# Fitting an antibody to charged and nonpolar surfaces of thioredoxin

This site on thioredoxin from Succinimonas sets arginine and lysine side chains beside nonpolar patches and exposed loop backbone. A binder has to cover the nonpolar surface while compensating the polar groups for the water it displaces. The binder here is an antibody Fv. All structures and outcomes are computed predictions, untested by experiment.

Target sequence: MSEVIEIDDSVFDEKVFQNKKPVLVDFYAKWCGPCRMLAPVIAEVAGETQDMDFCSVDIEKAPALAAKFGIRNIPTLLLFNGNDLVARQTGALAKPQLKEFINQAL

Starting antibody: VH: EVQLVESGGGLVQPGGSLRLSCATSGFTFSNYAMSWVRQAPGKGLVWIGEVMADNNIKNYTPSLKDQFTISRDNAKNTLYLQMNSLRAEDTAVYYCTREGLHWKKNPEDNNDYWGQGTLVTVSS VL: DIQMTQSPSSLSASVGDRVTITCRASQDIQNILNWYQQKPGKAPKLLIYYASSLLSGVPSRFSGSGSGTDFTFTISSLQPEDIATYYCQQDFNATLTFGQGTKLEIK

Folding the sequences together gives this model.
């Protein structure tokens, strides 16, 4: 049973790069309307998906990660297999589009 | 004041190579992704690619990926474009850009900045 | 790649006219669309991000609208200094693309 886990730069390597499963990372800010619309969609997909992990990062608390991955717009979804950045997508997604996006790592 | 200054342009023979530089100042270079955009005479803008703050994370227009390499030296606040196997259609003004962070509210951070460009002419 | 198609490729208008330029994306890009102005002999300048958000210092006669695949850029009352080529640009995925540009002239 997957759930969305809030992470920051201190645990990013452990939770994402060293993870044996693919990881979806949602970069967001609390004031961002589209981010708030995306969050429940991610939570629903996480509840249905056991073969990957789901993380979120508050971009205002993680400027080093934002710079590392070149986050210009929010929300931004990054899809990882270990150290390999498989895909990225800006914007809020509906559930079908999110499922299609994460399939790139499955 | 944010400044981006391209250099290294000039006349080059077909099949040749050239390395462009972009010297930056007035901002924390290591906090921003940087990109190159070109514009052939009388034509539109073509995005070449970008490098994130981490020099190992890069994206390119696919048709240009084999010909161009973007890199950066954060210690020197400098962005580079290595161009190989140049052809006449690569003749253009080449701009470096600092990409805006649209999630930030500060105008200095959420605007993008462009240099004045450097001309590369590929001609025999 | 996401293709961006602008219309028209050029236009002429009089000072005071309302000018409209359109941009169509080859796929749904939500509102992740920028508008640039490039005056003759100058580097491009970002005017609008997120389809409709004006950068600080951009005159209020400029506006943008749209979402999905169809976007509109408007100058409500054309001024002589607005002579430029205007570009839309998607920032939706990892590969950024520009429209071909719309050259605006004063008649």
């Amino acid at each position: 049973m997957s759930e969305v886990i809030e992470i920051d730069d201190s645990v990013f390597d452990e939770k994402v790069f060293q993870n044996k499963k693919p990881v979806l990372v949602d970069f967001y800010a609390k004031w961002c309307g589209p981010c708030r619309m995306l969050a429940p969609v991610i939570a629903e997909v996480a509840g249905e998906t056991q073969d990957m992990d789901f993380c979120s990062v508050d971009i205002e608390k993680a400027p080093a990660l934002a710079a590392k991955f070149g986050i210009r717009n929010i929300p931004t979804l990054l899809l990882f297999n270990g150290n390999d950045l498989v895909a990225r997508q800006t914007g809020a997604l509906a559930k079908p589009q999110l499922k299609e996006f994460i399939n790139q790592a499955l | 004041e944010v400044q981006l200054v391209e250099s290294g342009g000039g006349l080059v023979q077909p099949g040749g190579s050239l390395r462009l530089s972009c010297a930056t100042s007035g901002f924390t270079f290591s906090n921003y992704a940087m990109s190159w955009v070109r514009q052939a005479p009388g034509k539109g803008l073509v995005w070449i690619g970008e490098v994130m703050a981490d020099n190992n994370i890069k994206n390119y227009t696919p048709s240009l990926k084999d010909q161009f390499t973007i890199s950066r030296d954060n210690a020197k606040n400098t962005l580079y474009l290595q161009m190989n196997s140049l052809r006449a259609e690569d003749t253009a003004v080449y701009y470096c850009t600092r990409e805006g962070l649209h999630w930030k509210k500060n105008p200095e951070d959420n605007n993008d900045y462009w240099g004045q460009g450097t001309l590369v002419t590929v001609s025999s | 790649d996401i293709q961006m198609t602008q219309s028209p490729s050029s236009l002429s208008a009089s000072v005071g006219d309302r000018v409209t330029i359109t941009c169509r994306a080859s796929q749904d890009i939500q509102n992740i669309l920028n508008w640039y102005q490039q005056k003759p002999g100058k580097a491009p300048k970002l005017l609008i991000y997120y389809a409709s958000s004006l950068l600080s210092g951009v005159p209020s006669r400029f506006s943008g609208s749209g979402s999905g695949t169809d976007f509109t850029f408007t100058i409500s009352s054309l001024q002589p200094e607005d002579i430029a080529t205007y570009y839309c640009q998607q920032d939706f995925n990892a590969t950024l693309t520009f429209g071909q540009g719309t050259k605006l002239e004063i008649k």

Numbering is sequential along each chain. Antibody residues are marked heavy or light, and unmarked residues belong to the target.

In the starting model, target R72 forms salt bridges with heavy E50, heavy E99 and light D91. Heavy W103 lies against I59, A66, R72 and I74, CDR-H2 covers F69, and the light chain follows the stretch from R88 to A92. Each variant is compared with the parent sequence, the best design up to that point, and replacements are carried forward only where stated.

## 1. Light I32R

Light I32R makes predicted binding far weaker. In CDR-L1, arginine keeps the isoleucine's contact with T90 and adds a hydrogen bond to it. However, light Y50 loses its hydrogen bond to the I74 backbone, and light D91 its salt bridge to R72. A long cation here probably disturbs neighbouring interactions worth more than the bond it adds.

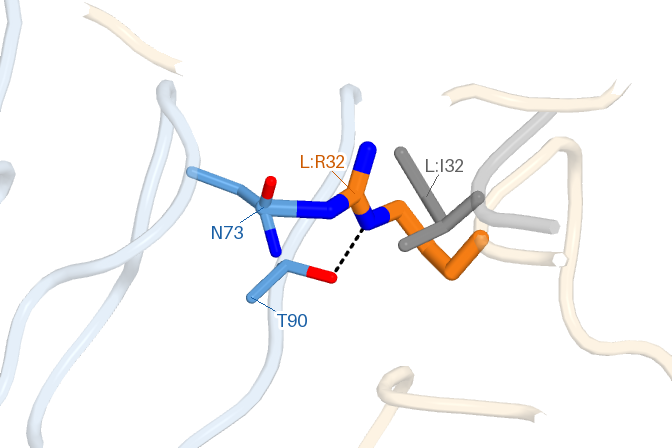
Light I32R beside target N73 and T90, with the old side chain gray, the new one orange and target residues blue. Only one of the repeated predictions is pictured each time, with dashes for its possible hydrogen bonds; some don't hold up in repeat predictions, and the text doesn't count them.

## 2. Light I32V

The light I32V replacement is predicted to be tolerated, without gain. Valine is also branched and nonpolar, and it still reaches T90, so isoleucine's extra carbon appears dispensable.

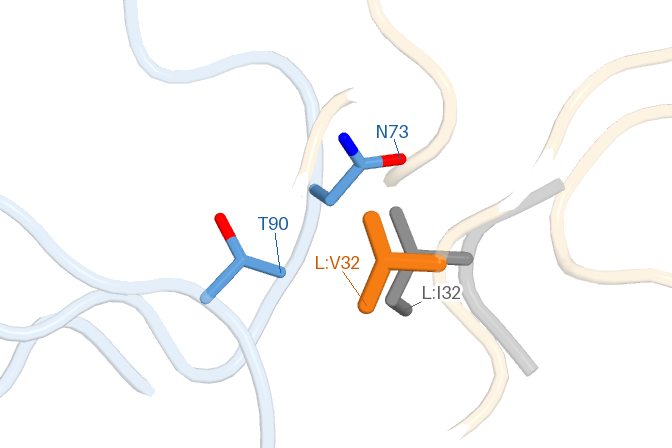
Light I32V with target N73 and T90.

## 3. Heavy E99L

Heavy E99L is predicted to be advantageous and enters the parent sequence. This CDR-H3 position gives up its salt bridge but stays against R72. Heavy L101 now meets R72 too, and light I32 gains contact with N73.

Burying a carboxylate costs hydration, and R72 already has other acidic partners. Leucine plausibly avoids that cost while providing nonpolar cover for the arginine's hydrocarbon stem.

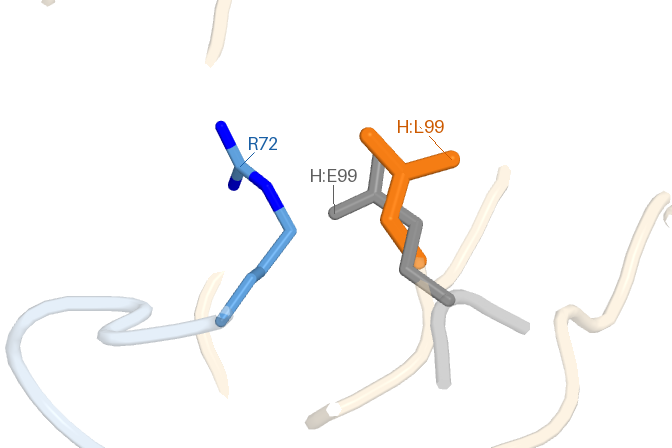
Heavy E99L with target R72.

## 4. Heavy N31T

With heavy N31T, predicted binding is essentially unchanged. This CDR-H1 residue makes a backbone-to-backbone hydrogen bond with K68, which threonine supplies just as asparagine does.

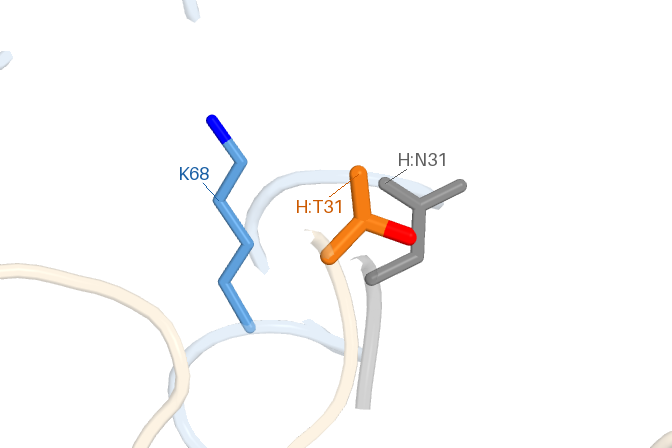
Heavy N31T near target K68.

## 5. Heavy A33S

Heavy A33S is expected neither to help nor to hurt. Alanine in CDR-H1 shares a backbone hydrogen bond with A67, whereas serine only grazes the stretch from A67 to G70. The backbone bond between heavy W103 and R72 also disappears. The contacts do not explain why these losses carry no evident cost.

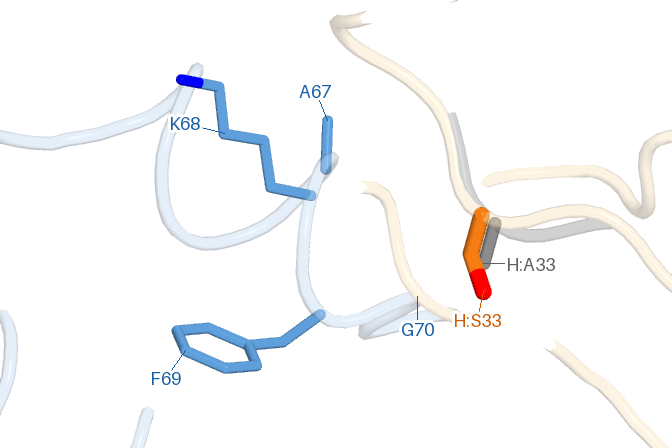
Heavy A33S alongside target A67, K68, F69 and G70.

## 6. Light L96M

The prediction for light L96M is neutral. Leucine in CDR-L3 rests against R72, while the more flexible methionine makes only marginal contact. A new salt bridge between heavy E50 and R88 may offset the looser fit.

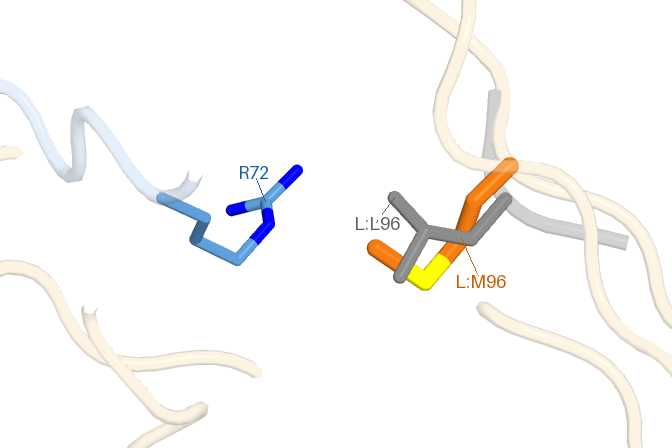
Light L96M with target R72.

## 7. Heavy N31S

Heavy N31S leaves predicted binding about where it was. The backbone bond to K68 again survives, suggesting that this position works through its main chain and accepts various small polar side chains.

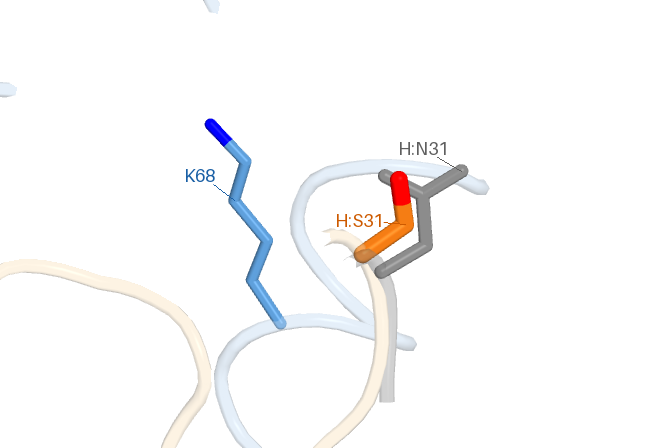
Heavy N31S near target K68.

## 8. Heavy I57E

Heavy I57E is predicted to be tolerated. The CDR-H2 isoleucine touches a nonpolar patch of F17, F69 and L85, whereas glutamate merely brushes K68 and L85. A carboxylate is a poor match for such a patch, so the lack of a penalty may mean that isoleucine gains little there.

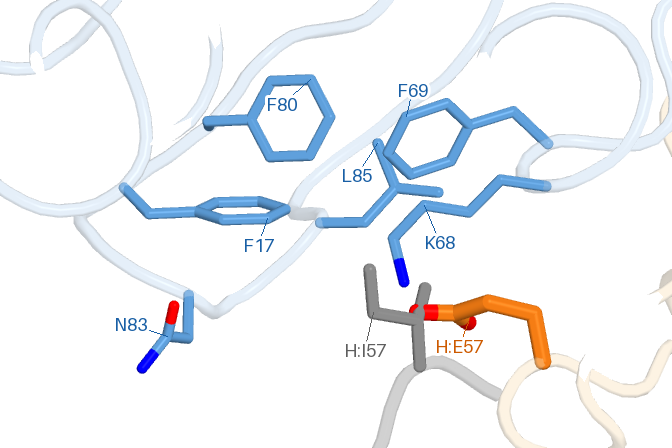
Heavy I57E with target F17, K68, F69, F80, N83 and L85.

## 9. Heavy G100D, light N93S and light L96H

Together, heavy G100D, light N93S and light L96H are predicted to be severely damaging. In CDR-H3, aspartate makes a backbone hydrogen bond to R72, which glycine hardly contacts. In CDR-L3, serine loses asparagine's faint contact with R88 and Q89, and histidine gives up most of leucine's contact with R72.

Heavy H102 gains contact with R72, but that arginine loses its salt bridge to heavy E50 and its backbone bond to heavy W103. Disruption around R72 is a likely cause, although no single replacement can be blamed.

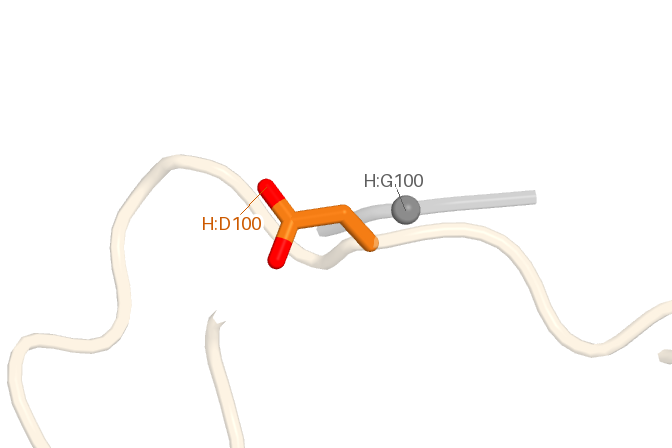
Heavy G100D, with no target residue close enough to be drawn.

## 10. Heavy M52L

Predicted binding holds steady with heavy M52L. Both side chains lie against F69 from CDR-H2, so either aliphatic shape seems to cover the ring adequately.

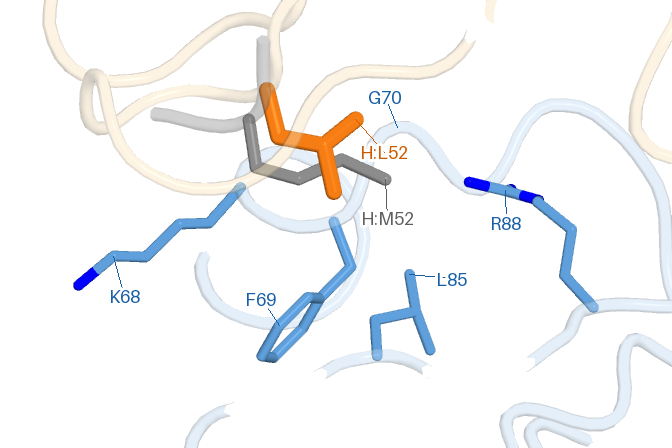
Heavy M52L with target K68, F69, G70, L85 and R88.

## 11. Heavy N59H

Heavy N59H is expected to make little difference. Asparagine at this CDR-H2 position scarcely reaches L85, while histidine settles against R88. A ring can pair well with arginine, but this added contact brings no clear advantage.

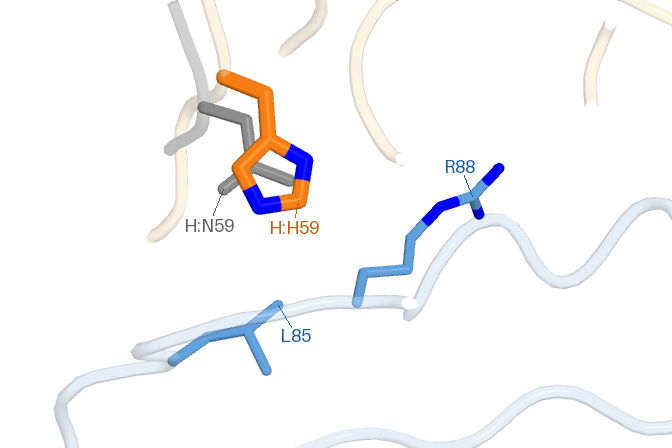
Heavy N59H near target L85 and R88.

## 12. Heavy G100Q

The heavy G100Q variant is predicted to bind about as well as the parent sequence. Like glycine, glutamine hardly engages R72. Elsewhere, heavy D54 gains contact with K68, heavy N55 with F17, and heavy H102 with R72. Heavy I57 leaves F69, and heavy W103 loses its packing against I71 and its backbone bond to R72. These scattered shifts may cancel.

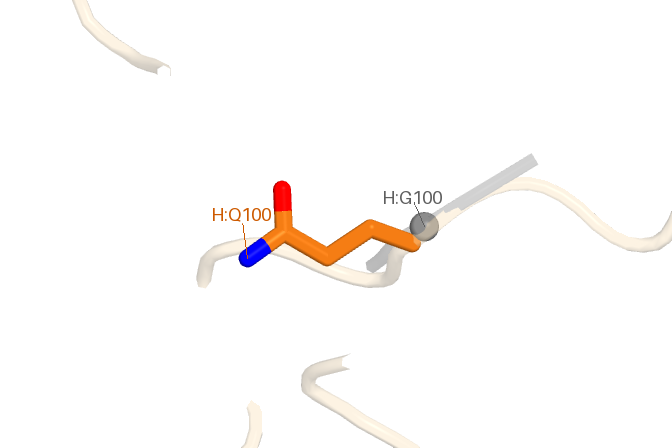
Heavy G100Q, with no target residue near enough to appear.

## 13. Light I32V

Light I32V, now in the presence of heavy L99, is again predicted to be neutral. Valine preserves the contacts with N73 and T90, while heavy I57 loses contact with L85 at no apparent cost.

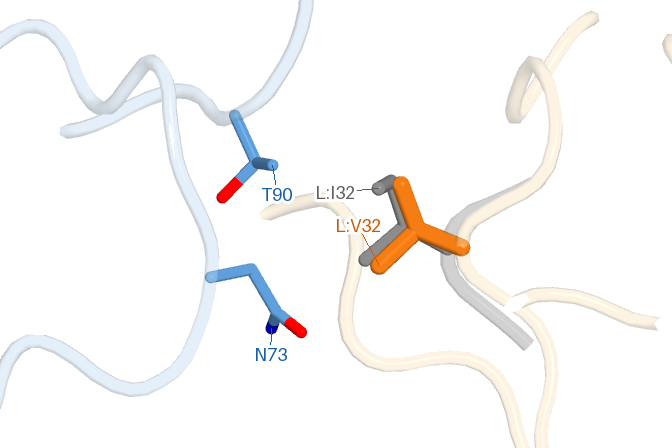
Light I32V beside target N73 and T90.

## 14. Heavy G100Y

No appreciable change in predicted binding follows heavy G100Y. Tyrosine lies against R72 far more fully than glycine, but heavy L101 loses its own contact there. The heavy W103 backbone bond to R72 and the light I32 contact with N73 also go. The ring seems to exchange one set of interactions for another.

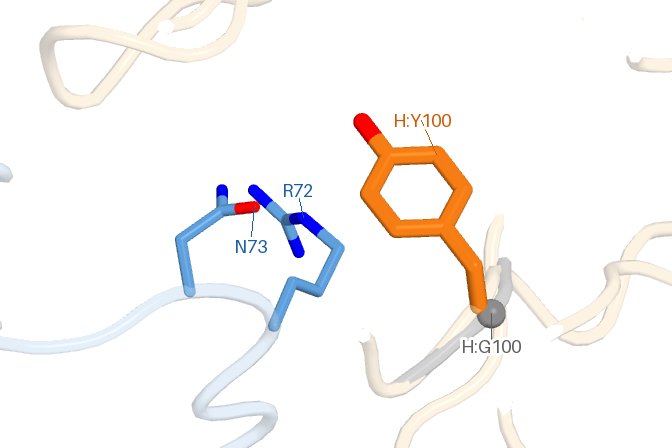
Heavy G100Y with target R72 and N73.

## 15. Light F92R

Predicted binding is stronger with light F92R, which joins heavy E99L in the parent sequence. This CDR-L3 residue keeps its main-chain hydrogen bonds to Q89 and T90, and trades phenylalanine's packing against them for a further bond to the T90 backbone. Heavy W103 loses its backbone bond to R72, and light I32 its contact with N73.

Exposed strand backbone may be better served by a hydrogen-bond donor than by an aromatic ring. Unlike arginine at light 32, this one also leaves the R72 salt bridges intact.

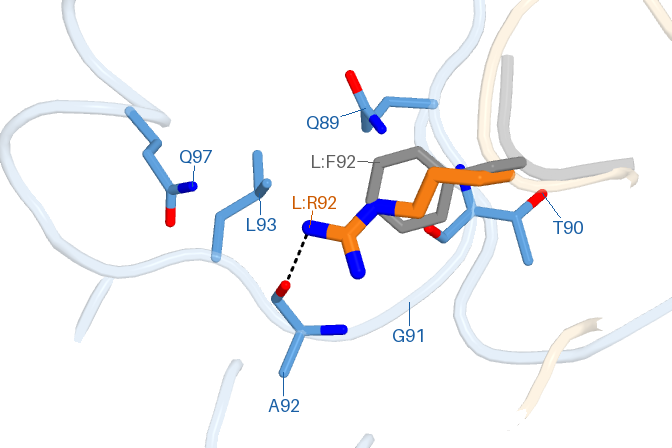
Light F92R with target Q89, T90, G91, A92, L93 and Q97.

## 16. Heavy N56S, heavy I57M and light I32V

The combination of heavy N56S, heavy I57M and light I32V is expected to help, and all three are kept. In CDR-H2, serine drops asparagine's slight contact with N83. Methionine retains F17 and F69 and reaches F80 and N83 in place of L85. In CDR-L1, valine stays against T90.

Heavy H102 gains contact with N73, and light Q30 with A92. Lost are the hydrogen bond from light D91 to N73, the backbone bond between light A94 and R88, and the light L96 contact with R72.

Flexible, polarizable methionine suits a cluster of aromatic rings, and light I32V alone is neutral in earlier backgrounds. Heavy I57M is therefore a plausible contributor, but no variant isolates its effect.

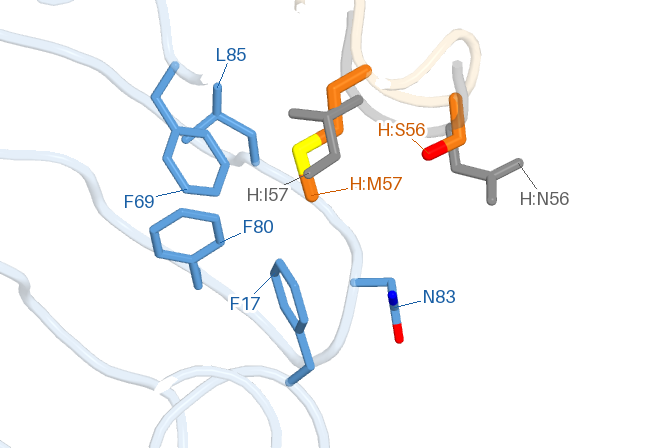
Heavy I57M and heavy N56S with target F17, F69, F80, N83 and L85.

## The resulting design and what the predictions favor

The best design is variant 16, carrying heavy N56S, I57M and E99L with light I32V and F92R. Its predicted binding is far stronger than that of the starting antibody, and its interface is modelled with confidence.

Final antibody: VH: EVQLVESGGGLVQPGGSLRLSCATSGFTFSNYAMSWVRQAPGKGLVWIGEVMADNSMKNYTPSLKDQFTISRDNAKNTLYLQMNSLRAEDTAVYYCTRLGLHWKKNPEDNNDYWGQGTLVTVSS VL: DIQMTQSPSSLSASVGDRVTITCRASQDIQNVLNWYQQKPGKAPKLLIYYASSLLSGVPSRFSGSGSGTDFTFTISSLQPEDIATYYCQQDRNATLTFGQGTKLEIK

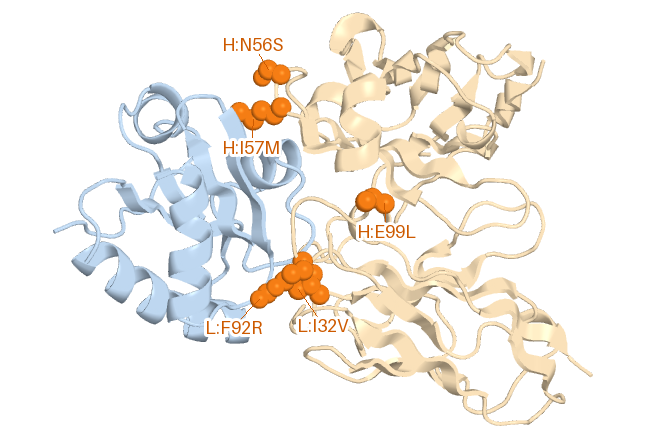
The whole final complex, with the target pale blue, the antibody pale orange and side chains that differ from the start as orange spheres.

Around target R72, the predictions favor a mixture of charge and nonpolar cover: acids at heavy 50 and light 91, and leucine over glutamate at heavy 99. Nearby, heavy W103 occupies a largely nonpolar surface that includes W31, I59, I71 and I74, and light Y50 bonds to the I74 backbone. The case for these two aromatics and the two acids is indirect, since none is replaced in any variant.

At the patch around F69, the favored design offers nonpolar side chains, with methionine or leucine serving at heavy 52 and methionine at heavy 57, although glutamate is tolerated there in place of isoleucine. Near T90, the predictions favor arginine at light 92 to bond with target backbone, and valine or isoleucine at light 32. The single replacements tried at heavy 31, 33, 59 and 100 and light 96 offer no clear gain.

The changes to avoid are arginine at light 32 and the combination of heavy G100D, light N93S and light L96H. Each adds a local hydrogen bond while R72 loses a salt bridge to light D91 or heavy E50, which suggests judging any new contact by what it displaces around that arginine.